Scientist: What is the target, and where does the binder sit?

Colleague: It is a STAS/SEC14 domain-containing protein from an Anaerolineales bacterium, possibly just one domain of it. The site is mostly helical, with a short stretch of loop.

Scientist: The target sequence is: MKLIEGRNGYLYVEYSEPYQFNNLVDMMNEVLVVCETESYQKFLVNISNMTGKVAPMERFELAVKGASLFLYKGKYAVVYRKEEINRFAETVSVNRGLNARIFSDMDEAMKWLGVNKEQ

The starting design, a 71-residue minibinder, is: QSLLEQLVEPTPIAQAFVDDLKDIAENGDDENDRKSAQKRVDIVERKKKSGEKPTKEEADEVDDLYNRLFN

How do they meet?

Colleague: The structures and outcomes here are all model predictions, so experiments could disagree. The binder's first two helices cover target Pro56, Met57, Phe60 and Phe88, while its fourth helix and tail reach target Asn86 and Arg87.

Scientist: The first candidate has tryptophan in place of Leu7 and valine in place of Tyr66. How does it fare?

Colleague: It ranks far worse, with no reliable binding arrangement. Leu7 originally touches target Met57, and Tyr66 spans target Pro56, Asn86 and Phe88. Tryptophan may crowd one spot, or valine underfill the other.

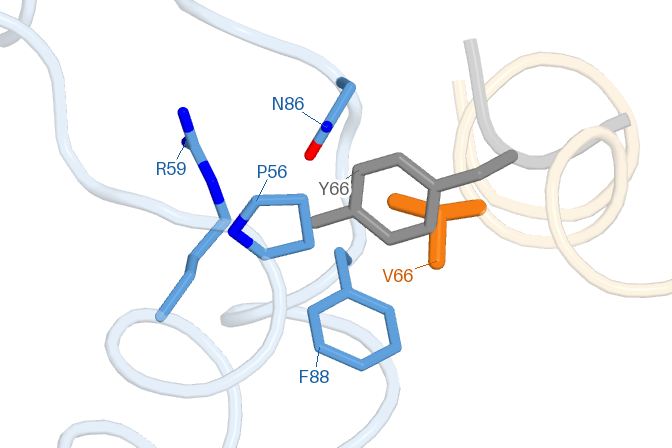
Valine in place of Tyr66 near target Pro56, Asn86 and Phe88, with the old side chain gray, the new orange and target residues blue. Here and below, any dashes link polar atoms that lie close in one sampled model; the description keeps to bonds found in a majority of the models.

Scientist: What about phenylalanine in place of Ala16, valine in place of Asp20 and tryptophan in place of Asp33?

Colleague: Predicted binding is much weaker, and the placement is uncertain. Ala16 and Asp20 normally border target Phe60, and the aspartates form salt bridges, Asp20 with target Arg96 and Asp33 with target Arg87. Lost charges and added bulk are both plausible causes.

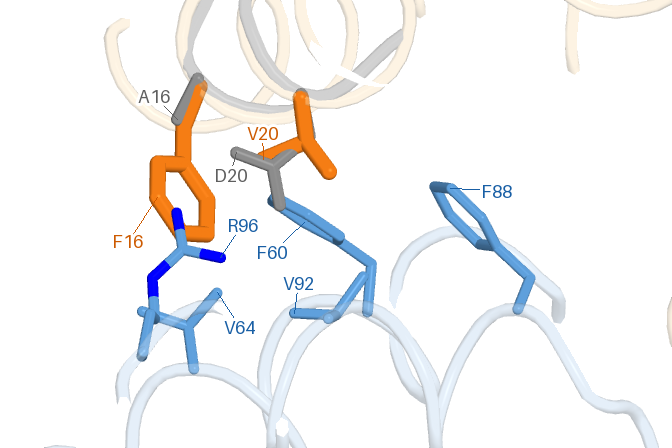
Valine in place of Asp20 and phenylalanine in place of Ala16, overlaid near target Phe60 and Arg96.

Scientist: And lysine in place of the binder's Glu61, with asparagine in place of Phe70?

Colleague: That is a better predicted binder and becomes the working design. Position 61 stays off the interface. In the tail, Phe70's contact with target Phe88 and backbone bond to target Arg87 give way to a hydrogen bond with target Asn86, which suits an amide. Either mutation could contribute.

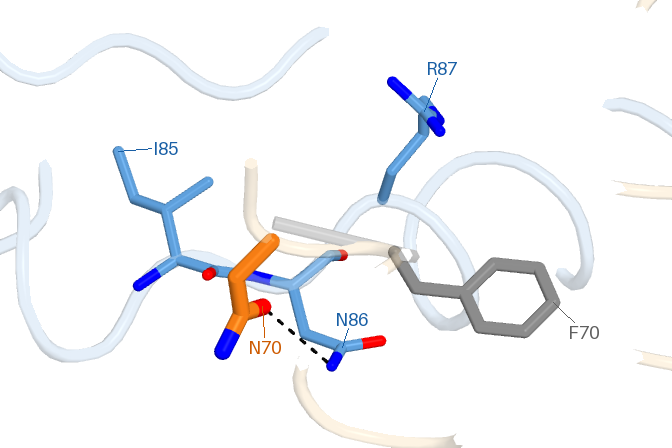
Asparagine in place of Phe70, beside target Ile85, Asn86 and Arg87.

Scientist: Next, arginine in place of Leu3 and phenylalanine in place of Arg68?

Colleague: The calculation strongly disfavors them and cannot dock the binder convincingly. Leu3 rests against target Pro56, a nonpolar ring that probably suits a charge poorly. Arg68 only grazes target Arg87, though its replacement may matter too.

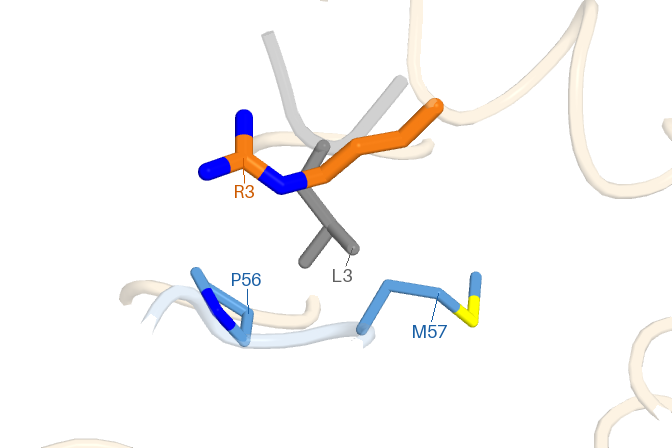
Arginine in place of Leu3, near target Pro56 and Met57.

Scientist: Suppose we put arginine in place of Phe17 and methionine in place of Leu69?

Colleague: The pair is predicted to be highly deleterious, leaving no trustworthy complex. Phe17 nestles among target Met57, Phe60 and Phe88, where burying a charge should be costly. Leu69 also touches Phe88 and bonds to target Arg87 through its backbone, so the blame may be shared.

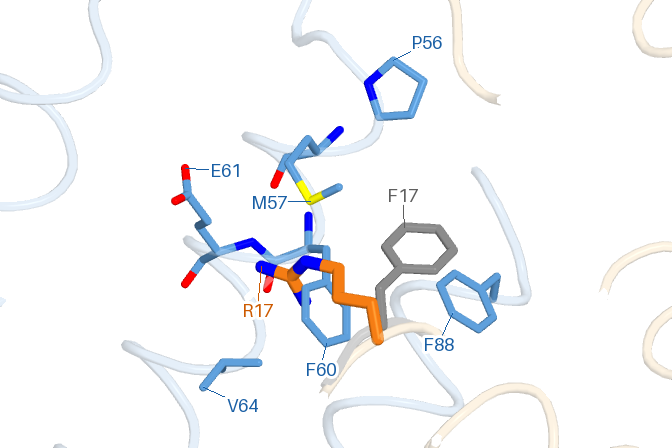
Arginine in place of Phe17, overlaid near target Met57, Phe60 and Phe88.

Scientist: How about tyrosine in place of Gln6 and leucine in place of Ala16?

Colleague: This candidate is a far poorer predicted binder, without a dependable fit. Gln6 lies against target Met57 and Ala16 against target Phe60. Both replacements are larger, so crowding is possible.

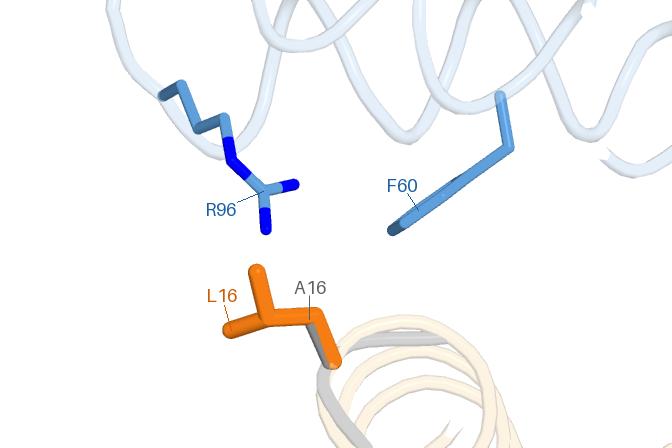
Leucine in place of Ala16, overlaid near target Phe60 and Arg96.

Scientist: What happens with leucine in place of Ile13 and valine in place of Asn70?

Colleague: The candidate ranks better, and both mutations carry forward. Leucine keeps isoleucine's contacts with target Met57, Phe60 and Glu61, while valine gives up the bond to target Asn86 and just brushes target Arg87. These contacts don't explain the gain, although leucine generally suits a helix better.

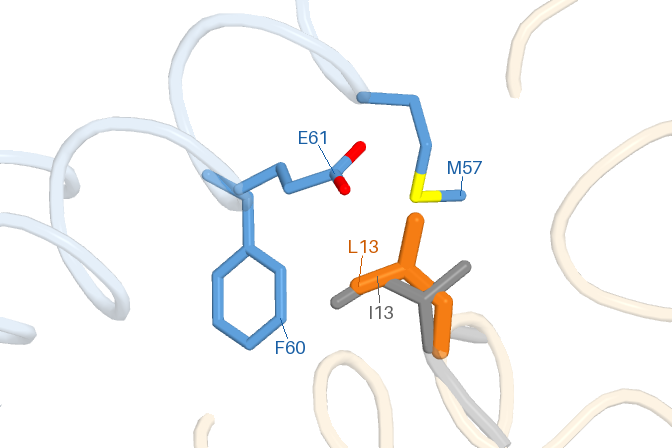
Leucine in place of Ile13, beside target Met57, Phe60 and Glu61.

Scientist: Then asparagine in place of Phe17, with tyrosine in place of Asp33?

Colleague: Predicted binding is far weaker, and no clear arrangement emerges. A small polar residue probably cannot replace Phe17's ring among target Met57, Phe60 and Phe88. Tyrosine also lacks the charge for Asp33's salt bridge with target Arg87.

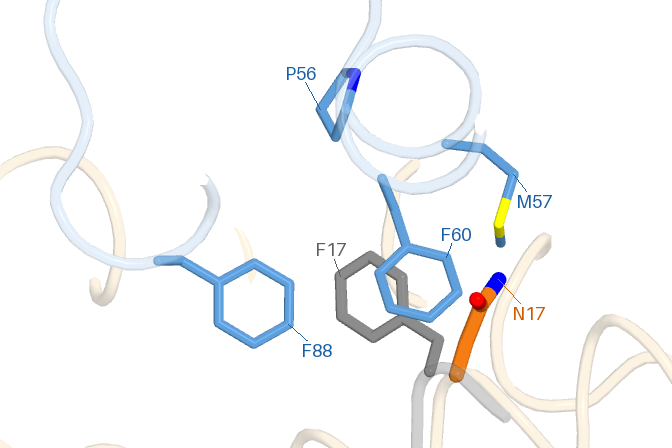
Asparagine in place of Phe17, overlaid near target Met57, Phe60 and Phe88.

Scientist: And glutamine in place of Ala37, with aspartate in place of Val70?

Colleague: That ranks worse. Neither residue at 37 engages the target consistently, and aspartate loses valine's light touch on target Arg87 without forming a lasting salt bridge. So small a contact change leaves the cause unclear.

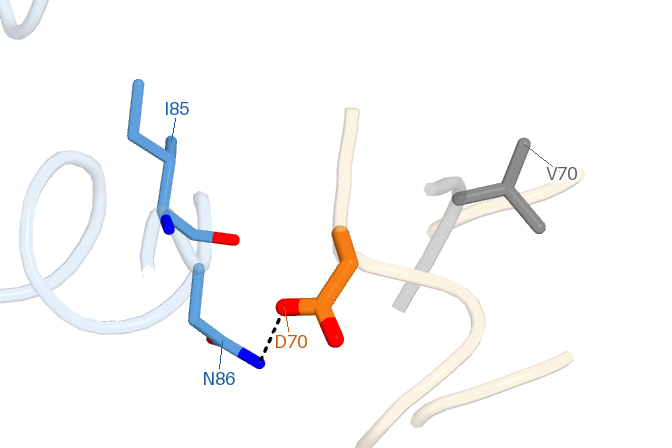
Aspartate in place of Val70, near target Ile85 and Asn86.

Scientist: What of glutamine in place of Ile24 and valine in place of Ala37?

Colleague: They are predicted to be beneficial and join the working design. Glutamine keeps isoleucine's contacts with target Phe88 and Thr91 and adds a hydrogen bond to Phe88's backbone, a plausible source of the gain. Val37 stays off the interface but could act indirectly. Meanwhile, binder Leu3 and Leu7 lose their contacts.

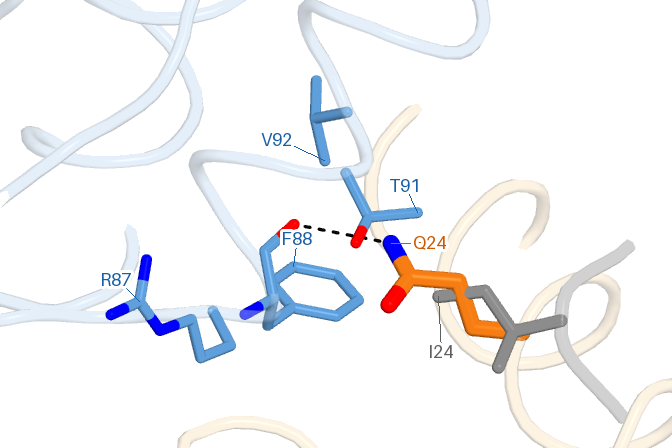
Glutamine in place of Ile24, beside target Phe88 and Thr91.

Scientist: Now tryptophan in place of Leu13, tyrosine in place of Phe17 and leucine in place of Val70?

Colleague: The trio ranks much worse, and the complex is poorly defined. Leu13 and Phe17 share target Met57 and Phe60, where a bigger ring or an added hydroxyl may not fit. Val70, by now against target Asn86 and backbone-bonded to target Arg87, grows as well.

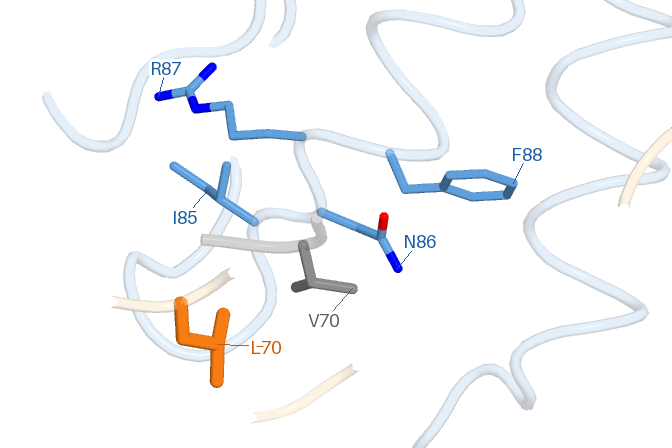
Leucine in place of Val70, overlaid near target Asn86, Arg87 and Phe88.

Scientist: How do proline in place of Asp29 and asparagine in place of Asp33 do?

Colleague: They are heavily disfavored by the calculation. Neither position has a lasting target contact just before or after the change. Yet binder Gln24, Leu69 and Val70 lose hydrogen bonds to the target's backbone at Arg87 and Phe88. Perhaps proline reshapes the loop before the third helix, or the lost negative charges matter.

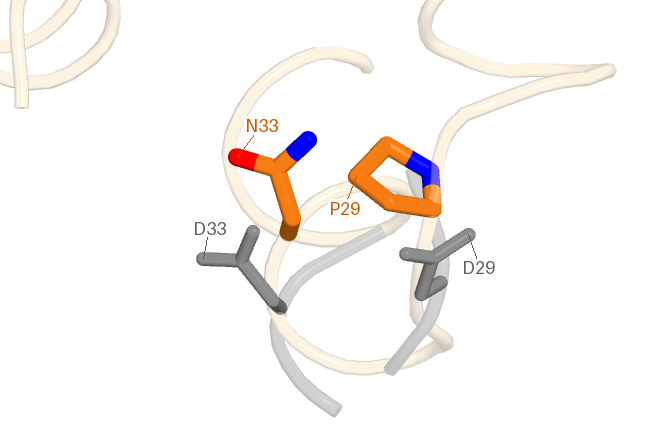
Proline in place of Asp29 and asparagine in place of Asp33, with no target residue close enough to draw.

Scientist: Consider methionine in place of Arg40, leucine in place of Lys47 and asparagine in place of Val70.

Colleague: Predicted binding is stronger, making this the working design. Positions 40 and 47, in the third helix, remain off the interface. Asn70 hydrogen-bonds to target Asn86, which valine only touched, and keeps a bond to target Arg87. Binder Leu3, Leu7 and Asp33 regain their contacts. No single mutation can take the credit.

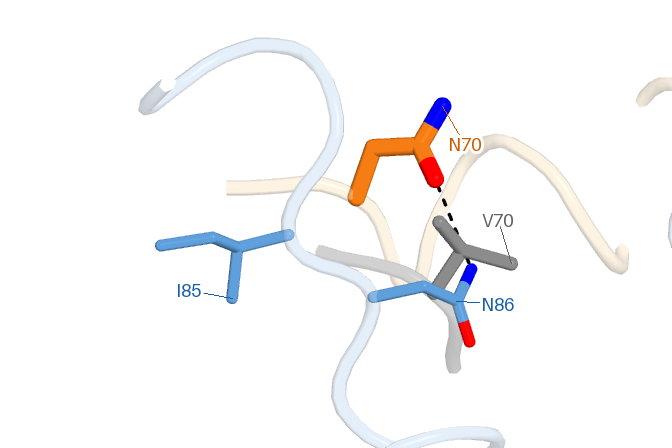
Asparagine in place of Val70, near target Ile85 and Asn86.

Scientist: What about arginine in place of Leu7 and glycine in place of Leu69?

Colleague: The result is a much poorer predicted binder with no settled position. Arginine puts a charge where Leu7 meets target Met57. Glycine could still make Leu69's backbone bond to target Arg87, but may loosen the end of the fourth helix.

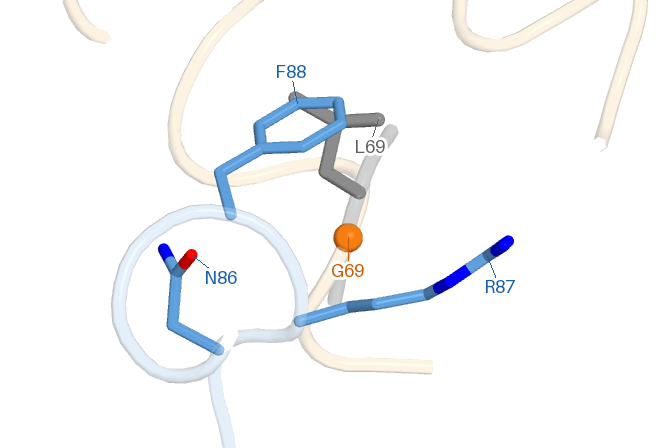
Glycine in place of Leu69, near target Asn86, Arg87 and Phe88.

Scientist: And asparagine in place of Phe17, this time with lysine in place of Arg68?

Colleague: It ranks far worse, with no credible docking. Arg68 hydrogen-bonds to target Arg87, but lysine is a conservative substitute. Losing the ring among target Met57, Phe60 and Phe88 seems the likelier cause, since Asn17 fares badly with both partners.

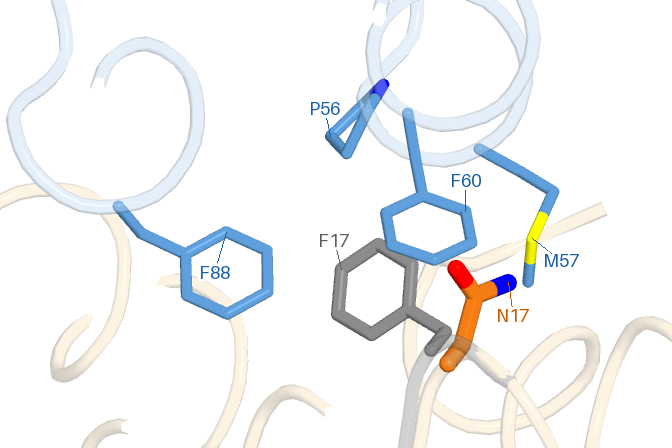
Asparagine in place of Phe17, overlaid near target Pro56, Met57, Phe60 and Phe88.

Scientist: How does methionine in place of Ala16 do alongside isoleucine in place of Tyr66?

Colleague: Predicted binding is weaker. Methionine keeps the contact with target Phe60 and reaches target Val64. Isoleucine retains target Pro56 and the backbone bond with target Asn86, but leans on target Phe88 instead of Asn86. Binder Arg68, Asn70 and Asn71 each lose a hydrogen bond to the target, which may outweigh the new contacts.

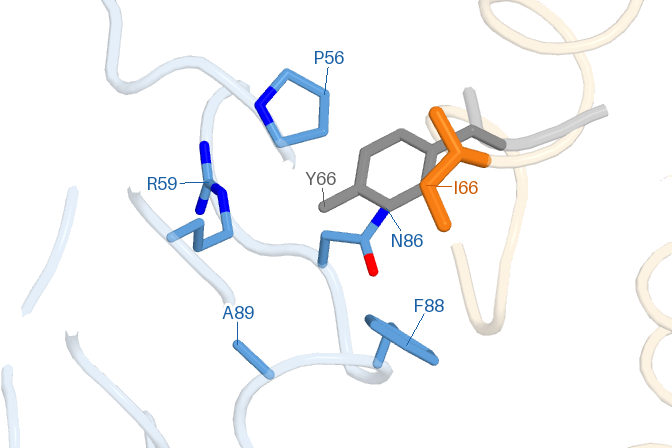
Isoleucine in place of Tyr66, near target Pro56, Asn86 and Phe88.

Scientist: And histidine in place of both Gln24 and Leu69?

Colleague: That is predicted to be neutral, so the working design stands. His24 still touches target Phe88 but loses glutamine's hydrogen bond and its contact with target Thr91. His69 keeps the backbone bond to target Arg87 and adds contact with Phe88, perhaps compensating.

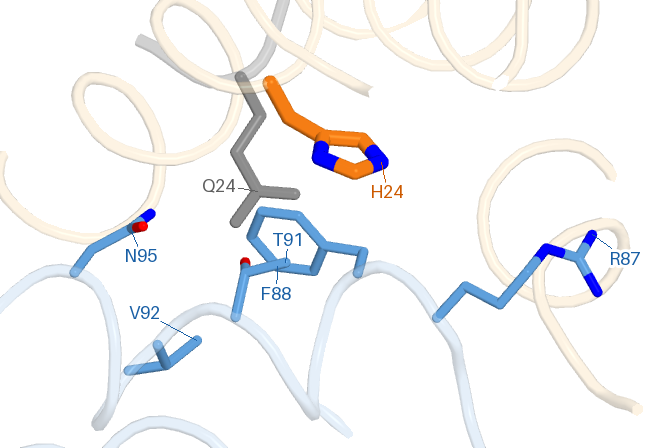
Histidine in place of Gln24, near target Phe88 and Thr91.

Scientist: Which design comes out best overall?

Colleague: The one carrying Leu13, Gln24, Val37, Met40, Leu47, Lys61 and Asn70. It ranks far better than the start, with a confidently modelled interface. Its sequence is: QSLLEQLVEPTPLAQAFVDDLKDQAENGDDENDRKSVQKMVDIVERLKKSGEKPTKEEADKVDDLYNRLNN

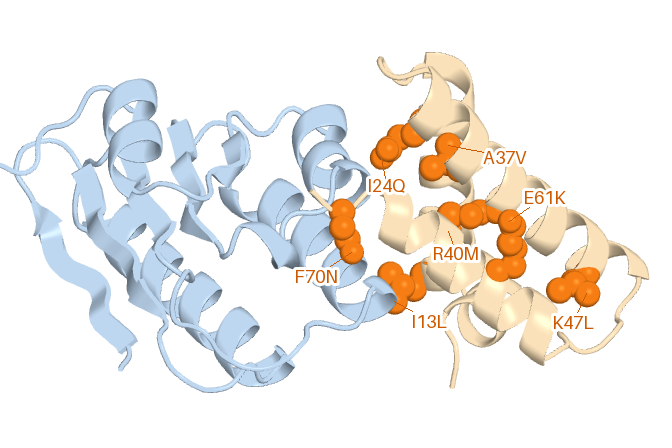
The final complex, with the target pale blue, the binder pale orange and side chains that differ from the start as orange spheres.

Scientist: So what does this target want?

Colleague: The predictions favor nonpolar cover for target Pro56, Met57, Phe60 and Phe88, supplied by binder Leu3, Leu7, Leu13, Phe17, Leu21 and Tyr66, with a small residue at 16. Around that patch they favor polar partners: Gln24 for the target's Phe88 backbone, Asp20 and Asp33 for target Arg96 and Arg87, and a tail hydrogen-bonded to target Ile85, Asn86 and Arg87. Asparagine suits position 70, though valine also appears in an improved candidate.

Because the mutations come in groups, the warnings are inferences. The predictions argue against charged, polar or oversized replacements in the nonpolar patch, especially at Phe17, and against shrinking Tyr66, removing those aspartates or loosening the tail.